# Fitting a Minibinder to a Transposase Surface

How does one small protein cover a nonpolar surface while satisfying the charges around it? That is the problem posed by this site on a transposase from Actinomycetes. Its strands present tryptophan, alanine and valine, while the neighboring helices and loops carry arginine, lysine and glutamate.

Target sequence: MLAGVDDYDGVAYANMVFGEIDWGEVGEHNPATRAARKGTTEQNVHTEWATEACQDPRRWVRSAESRSGMTVKVTGWSASAGFLVTVVLAPKARPPGERWWGATAWKAKAAENKRYREG

Starting minibinder, 93 residues: SEALLARALRILRKYFGGDERVERRVEAIADRFADAGGSLPPPELPHSFGLESITDEELAAMDDDQLDDVAIDADLYVQMSAEAYREELERRR

Predicted structure:
Amino acid sequence: MLAGVDDYDGVAYANMVFGEIDWGEVGEHNPATRAARKGTTEQNVHTEWATEACQDPRRWVRSAESRSGMTVKVTGWSASAGFLVTVVLAPKARPPGERWWGATAWKAKAAENKRYREG
Amino acid sequence: SEALLARALRILRKYFGGDERVERRVEAIADRFADAGGSLPPPELPHSFGLESITDEELAAMDDDQLDDVAIDADLYVQMSAEAYREELERRR
């Protein structure tokens, strides 16, 4: 398990740098098609908005708690979107450097918004 | 492994409604590998993301939400595998 409670492979979540995010076919398709796939109340998200959220100085970074144990979540503000975005990422290197794979993204859910505001 | 990559590609094919776009991209990388040396040993691939536990029957029965979850992992595995092949090819030049 790489994604622990306090760190990812020895790198504290607060110290992570998202310098470059590369998106795969699903990573681009999944966030942009949420309304069509999951219902019209879902907000579609562009990968550019996800990238902005990762650069937010106040972003909240933590384990994604995924079945793989290899991904993190970032919740941050996207100025282009005008709302908070949650992004799922996997690092390209071990331990994590500045290069990441973007896996998916969505408009931050109520609990994520609350935690971001309170943090 | 080759078997895990094939499974990941089948997941992505189902996710994209039978479209083979990702398979074709991976085939192009594999063809370059074969053209450059043919018998090079395969590169070390990333961890499986748990993909080895998904049977063909389970995949066929997945609804859209289940498929979304496994497609994310499959996409990561495919992208990391493709990158490993590209990096190994450059290393061996």

Nothing here is measured: structures and outcomes alike are computed predictions. Each mutant is built from, and compared with, the best binder so far, called the parent.

## The loops and their flanking helices

Should phenylalanine 16 to glycine and phenylalanine 49 to tryptophan go into affinity maturation? No, together they are predicted to undermine binding. Phe16 rests against the target's Glu25, Val26 and His29, and glycine has no side chain to replace it. Trp49 only grazes the target's Arg67 and Ser68, whereas Phe49 lies against Ser68 and Met70. The pose shifts, and either loss could be responsible.

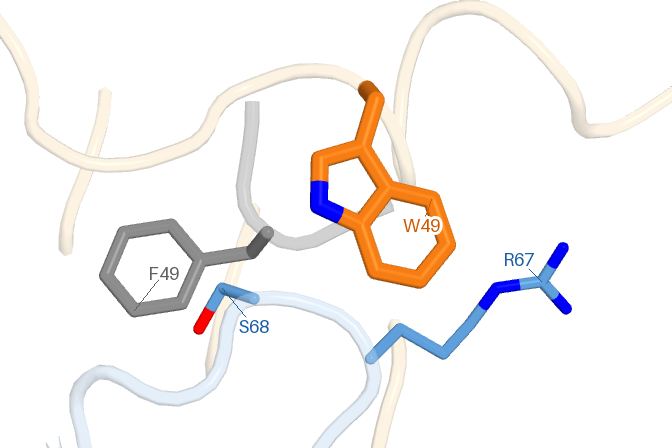
Phenylalanine 49 to tryptophan, with the old binder overlaid on the new pose: old side chain gray, new one orange, target Arg67 and Ser68 blue. The close-ups each come from a single predicted structure, whose polar contacts are dashed; the text follows the consensus of the predictions, so the two can differ.

Is the mutant with phenylalanine 16 to tyrosine, arginine 21 to tyrosine, serine 53 to glycine and leucine 76 to phenylalanine a poorer or better binder? It is predicted to be equivalent, so the parent stays. In a shifted pose, Tyr16 hydrogen-bonds to the target's Asn30 and Tyr21 meets its Glu25 and His29, but Gly53 loses the bond to its Arg67. Phe76 keeps leucine's partners. Gains and losses may cancel.

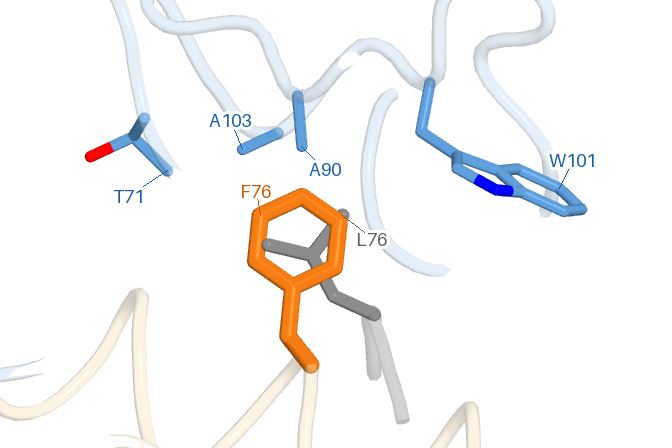
Leucine 76 to phenylalanine, with target Thr71, Ala90, Trp101 and Ala103.

Would isoleucine 54 to valine make the binder hold on any differently? Essentially no differently, the prediction says, and the edit is dropped. Both side chains merely brush the target's Arg67, so the missing carbon probably contributes little.

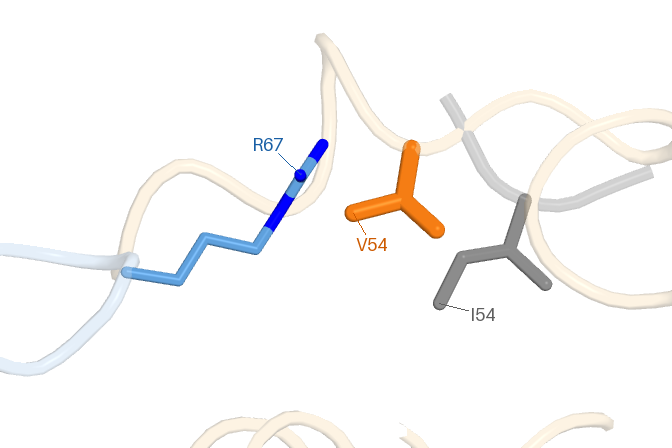
Isoleucine 54 to valine, beside target Arg67.

Will histidine 47 to leucine, serine 53 to tyrosine, glutamine 79 to valine and glutamate 83 to phenylalanine let the binder engage more strongly? No, it is expected to engage less strongly. Leu47 still touches the target's Met70, but Tyr53 gives up the hydrogen bond to its Arg67, and Val79 no longer reaches its Gly24. Phe83 loses both a salt bridge to the target's Arg99 and contact with its Trp101. Several of these losses may add up.

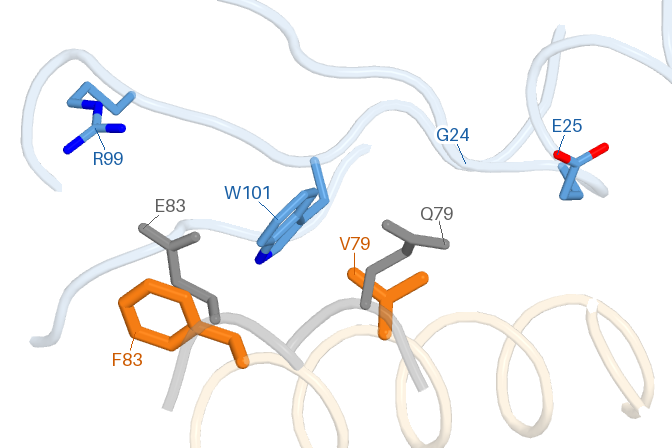
Glutamine 79 to valine and glutamate 83 to phenylalanine, with target Gly24, Glu25, Arg99 and Trp101.

If we change phenylalanine 49 to glycine, would you call the result stronger or weaker? Neither: predicted binding is comparable, and the parent stays. The ring's contacts with the target's Ser68 and Met70 vanish, while the binder's Asp73 gains a hydrogen bond to that serine. The ring seems dispensable here, perhaps because other contacts compensate.

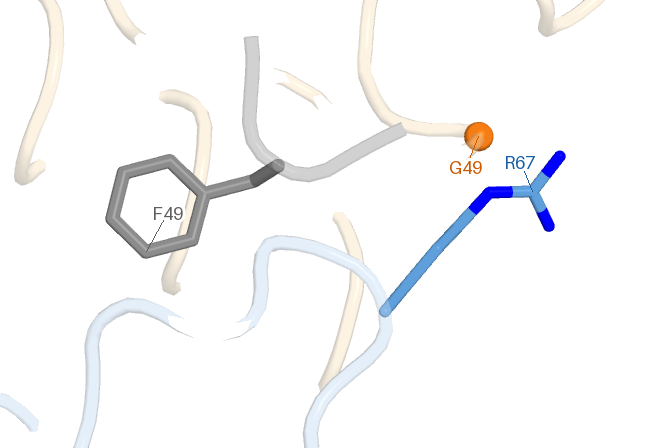
Phenylalanine 49 to glycine near target Arg67, with the old binder overlaid on the new pose.

Do leucine 12 to tyrosine and methionine 80 to lysine bring a gain in affinity? No, they reduce predicted affinity. Position 12 hardly meets the target either way. Met80, however, leans on the target's Trp101, which Lys80 only skims. Bringing a positive charge near the target's Lys92 may also hurt, though the two edits are not tested separately.

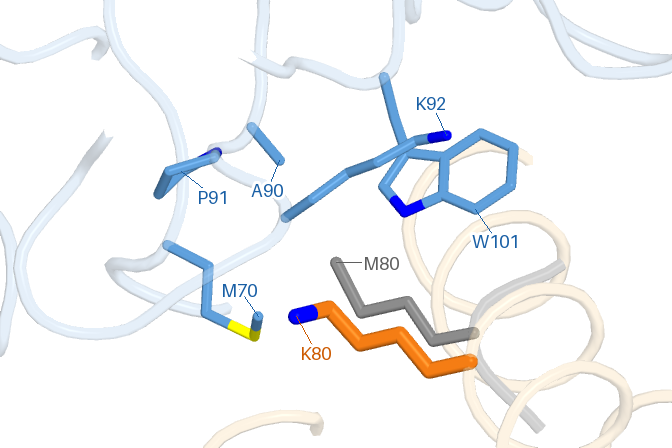
Methionine 80 to lysine, with target Met70, Pro91, Lys92 and Trp101.

## The fourth helix and its neighbors

Does glutamate 83 to isoleucine belong in the maturation round? No, it appears to weaken modelled binding. Ile83 still contacts the target's Trp101 but cannot pair with its Arg99, and the binder's Tyr15 and Phe16 lose contacts farther away. This single edit suggests that nonpolar contact at position 83 does not replace the charge.

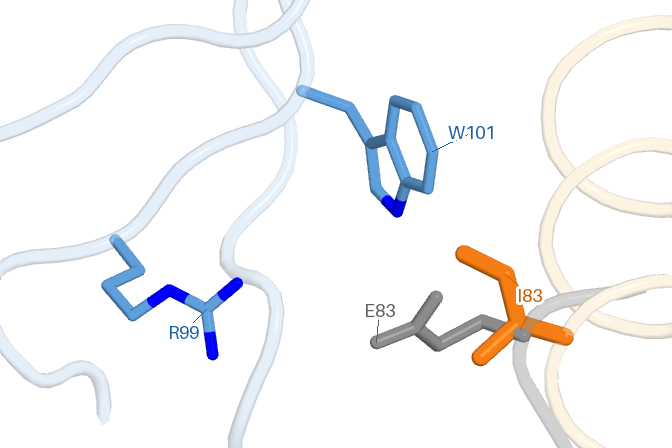
Glutamate 83 to isoleucine, with target Arg99 and Trp101.

Do tyrosine 15 to proline, arginine 21 to methionine, valine 22 to tyrosine and aspartate 68 to asparagine make a poorer or better binder? A poorer one, by prediction. Neutral Asn68 forfeits salt bridges to the target's Arg37 and Lys38. The pose shifts, and although Tyr22 finds the target's Val26, binder positions 15 and 16 both leave that valine and its neighbor His29. Proline may also disturb the first helix.

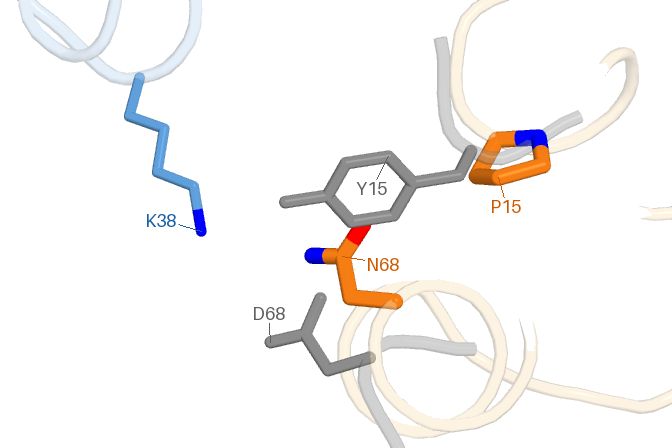
Tyrosine 15 to proline and aspartate 68 to asparagine, with target Lys38 and the old binder overlaid on the new pose.

Would aspartate 75 to isoleucine leave the binder binding any differently? Yes, it is predicted to bind more strongly, and this mutant becomes the parent. Asp75 hydrogen-bonds to the backbone of the target's Glu25 and Val26, whereas Ile75 settles against its Asn30. The pose shifts, taking the binder's Tyr15 over to the target's Asn30 and Arg37. Burying a carboxylate means stripping away its water, so the old bonds may not repay their cost.

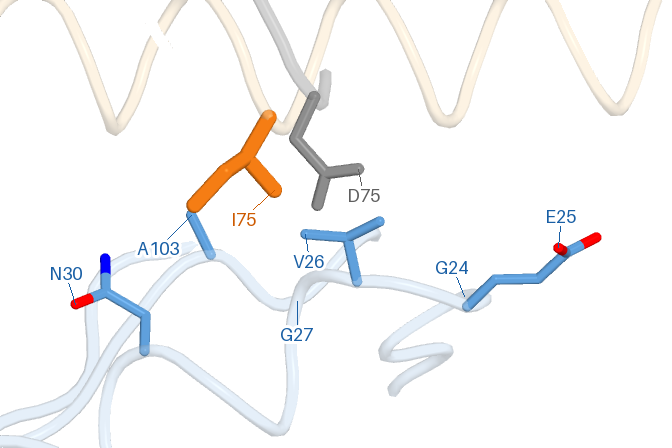
Aspartate 75 to isoleucine, with target Gly24, Glu25, Val26, Asn30 and Ala103.

Will aspartate 68 to glutamate with glutamine 79 to asparagine tighten the engagement? Yes, computed binding strengthens, and both edits are carried forward. The longer Glu68 keeps the salt bridge to the target's Lys38 and adds one to its Arg34. The shorter Asn79 hydrogen-bonds to the target backbone at Trp23 and Glu25 instead of Gly27. Each edit preserves its chemistry while adjusting reach, and either could supply the gain.

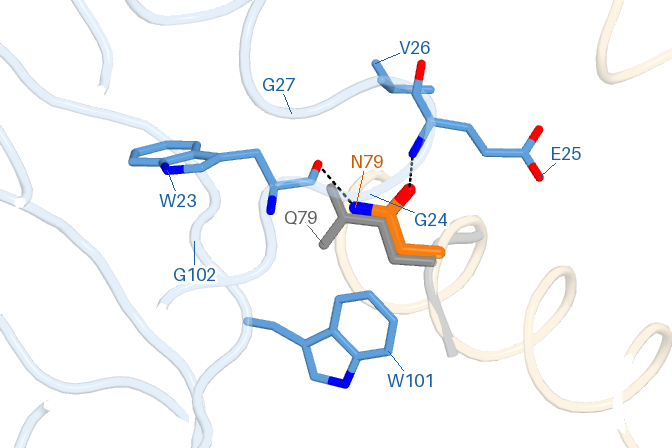
Glutamine 79 to asparagine, with target Trp23, Gly24, Glu25, Gly27 and Trp101.

Change proline 46 to glutamine: is the result stronger or weaker? Neither, in the model, so proline stays. This loop position makes no lasting contact with the target in either form, which probably explains the indifference.

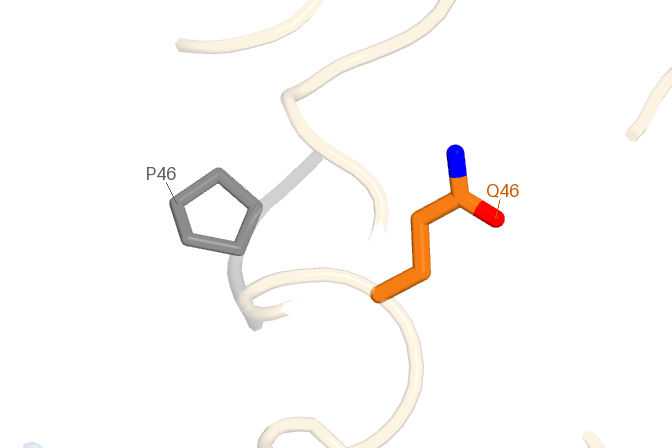
Proline 46 to glutamine, with the old binder overlaid on the new pose and no target residue close enough to draw.

Are isoleucine 72 to methionine and leucine 76 to lysine a gain-of-affinity pair? No, predicted affinity falls sharply. Leu76 occupies a nonpolar patch formed by the target's Ala90, Trp101 and Ala103. Lys76 brings a charge there, and its hydrogen bond to the target's Thr71 is probably poor compensation. Met72, which exchanges the target's Val88 for Ala103, may share the blame.

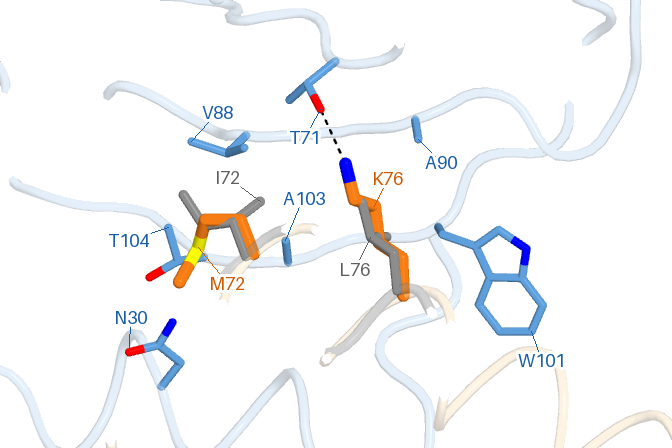
Leucine 76 to lysine and isoleucine 72 to methionine, with target Thr71, Val88, Ala90, Trp101, Ala103 and Thr104.

## Across the target's helices and strands

Should tyrosine 15 to histidine and aspartate 69 to glutamate enter maturation? They are optional: predicted binding seems unaffected, and the parent is retained. His15 reproduces tyrosine's hydrogen bonds to the target's Asn30 and Arg37. Glu69 loses a bond to the backbone of the target's Arg67, apparently at little net cost.

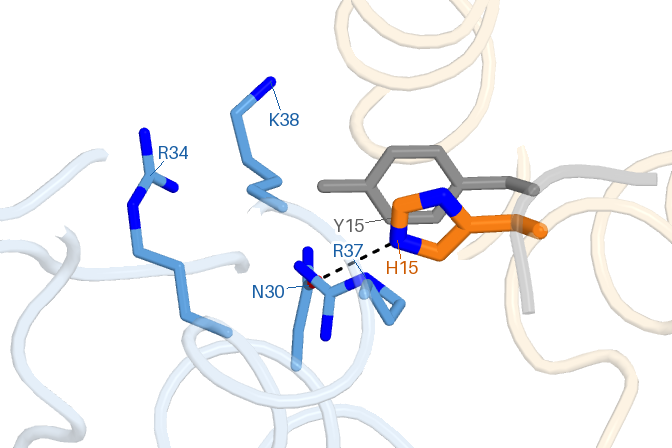
Tyrosine 15 to histidine, with target Asn30, Arg34, Arg37 and Lys38.

Is the leucine 76 to isoleucine mutant a poorer or better binder than the parent? It is computed to be equivalent, and leucine stays. Isoleucine covers the same Ala90, Trp101 and Ala103 on the target, suggesting that nonpolar character matters more here than exact branching.

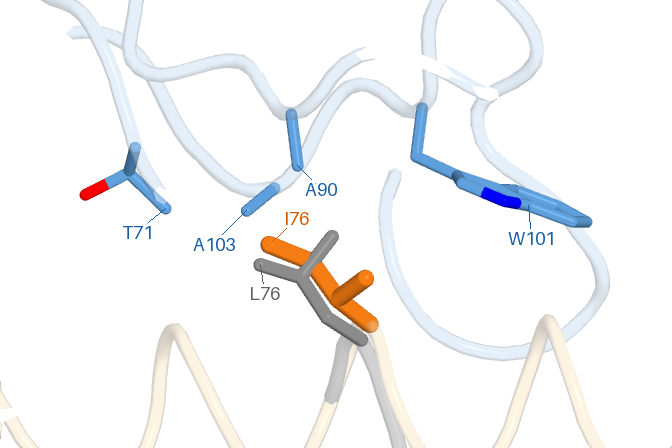
Leucine 76 to isoleucine, with target Thr71, Ala90, Trp101 and Ala103.

Would valine 22 to alanine, arginine 25 to isoleucine, serine 48 to threonine and glutamate 87 to leucine alter binding? Yes, it is predicted to be stronger, and all four edits join the parent. Ile25 trades arginine's hydrogen bond to the backbone of the target's Glu25 for packing against that residue and His29. Ala22 eases away from this histidine, and the binder's Asp19 gains a hydrogen bond to it. Thr48 and Leu87 make no persistent target contact, so repacking around the histidine is a plausible cause, though no edit is isolated.

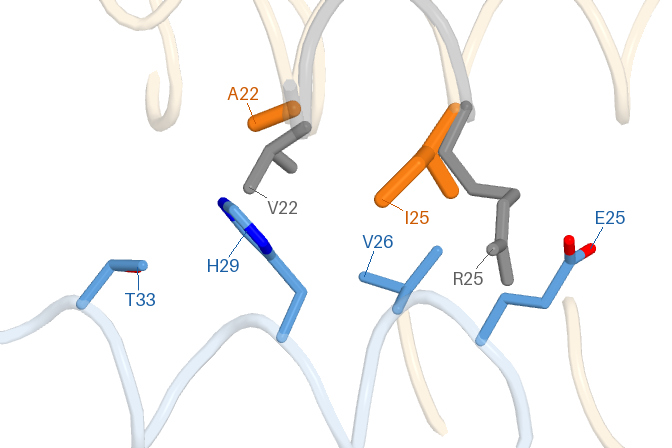
Arginine 25 to isoleucine and valine 22 to alanine, with target Glu25, Val26, His29 and Thr33.

Will tyrosine 15 to phenylalanine, histidine 47 to serine, serine 53 to glutamate and methionine 80 to glutamine give a firmer hold? No, the expected hold is about as strong, and the parent stands. Phe15 still lies along the target's Arg37 but loses its hydrogen bonds, while Glu53 keeps a backbone bond to the target's Arg67. Ser47 and Gln80 scarcely reach the target's Met70 and Trp101, respectively. The contacts do not explain why these losses cost so little.

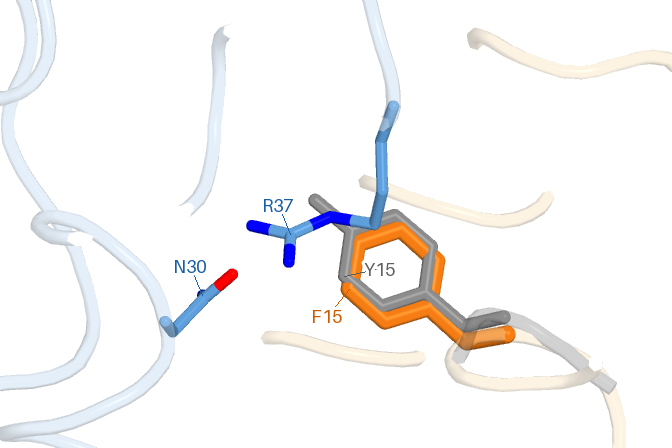
Tyrosine 15 to phenylalanine, with target Asn30 and Arg37.

With arginine 21 to leucine, phenylalanine 49 to tyrosine, aspartate 69 to tyrosine and isoleucine 72 to methionine, would you call the binder stronger or weaker? Weaker, by prediction. Leu21 and Tyr49 keep their predecessors' partners. Tyr69 swaps a hydrogen bond to the backbone of the target's Arg67 for one to its Lys73, and Met72 extends to its Trp106. Both mutants containing Met72 fare worse, which makes it a suspect without proving the case.

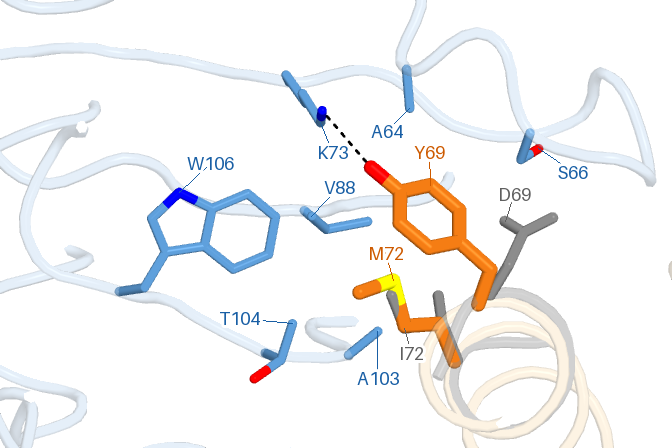
Isoleucine 72 to methionine and aspartate 69 to tyrosine, with target Ser66, Lys73, Val88, Thr104 and Trp106.

## The whole interface

The best design carries valine 22 to alanine, arginine 25 to isoleucine, serine 48 to threonine, aspartate 68 to glutamate, aspartate 75 to isoleucine, glutamine 79 to asparagine and glutamate 87 to leucine. It is predicted to bind far better than the starting design, with a confidently modelled interface.

Final sequence: SEALLARALRILRKYFGGDERAERIVEAIADRFADAGGSLPPPELPHTFGLESITDEELAAMDDDQLEDVAIDAILYVNMSAEAYRLELERRR

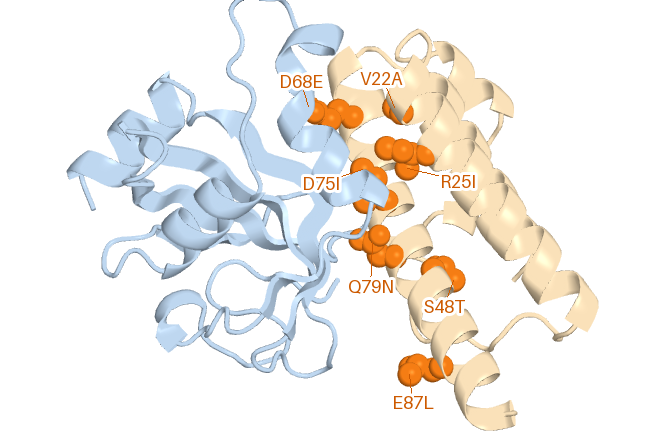
The final complex, with the target pale blue, the binder pale orange and side chains that differ from the start as orange spheres.

So what does this target want? The predictions favor a nonpolar face on the binder's fourth helix: Ile72, Ile75, Leu76 and Met80, covering the target's Val26, Val88, Ala90, Trp101 and Ala103. They favor acids at both ends of that face, with Glu68 meeting the target's Arg34 and Lys38, and Glu83 meeting its Arg99 at first and its Lys92 in the final pose. A short amide at binder position 79 suits the target's backbone, and a nonpolar residue at 25 suits the surface around its His29, though each is favored only alongside other edits.

Rings at binder positions 15 and 16 cover the target's helix near Arg37. Position 15 accepts histidine or phenylalanine, and loop positions 46, 49 and 54 each tolerate the single edit tried. The predictions argue against aspartate at 75 and against removing the acid at 83. Less directly, from combined edits, they discourage lysine at 76 or 80, methionine at 72, a neutral residue at 68, and proline at 15 or glycine at 16.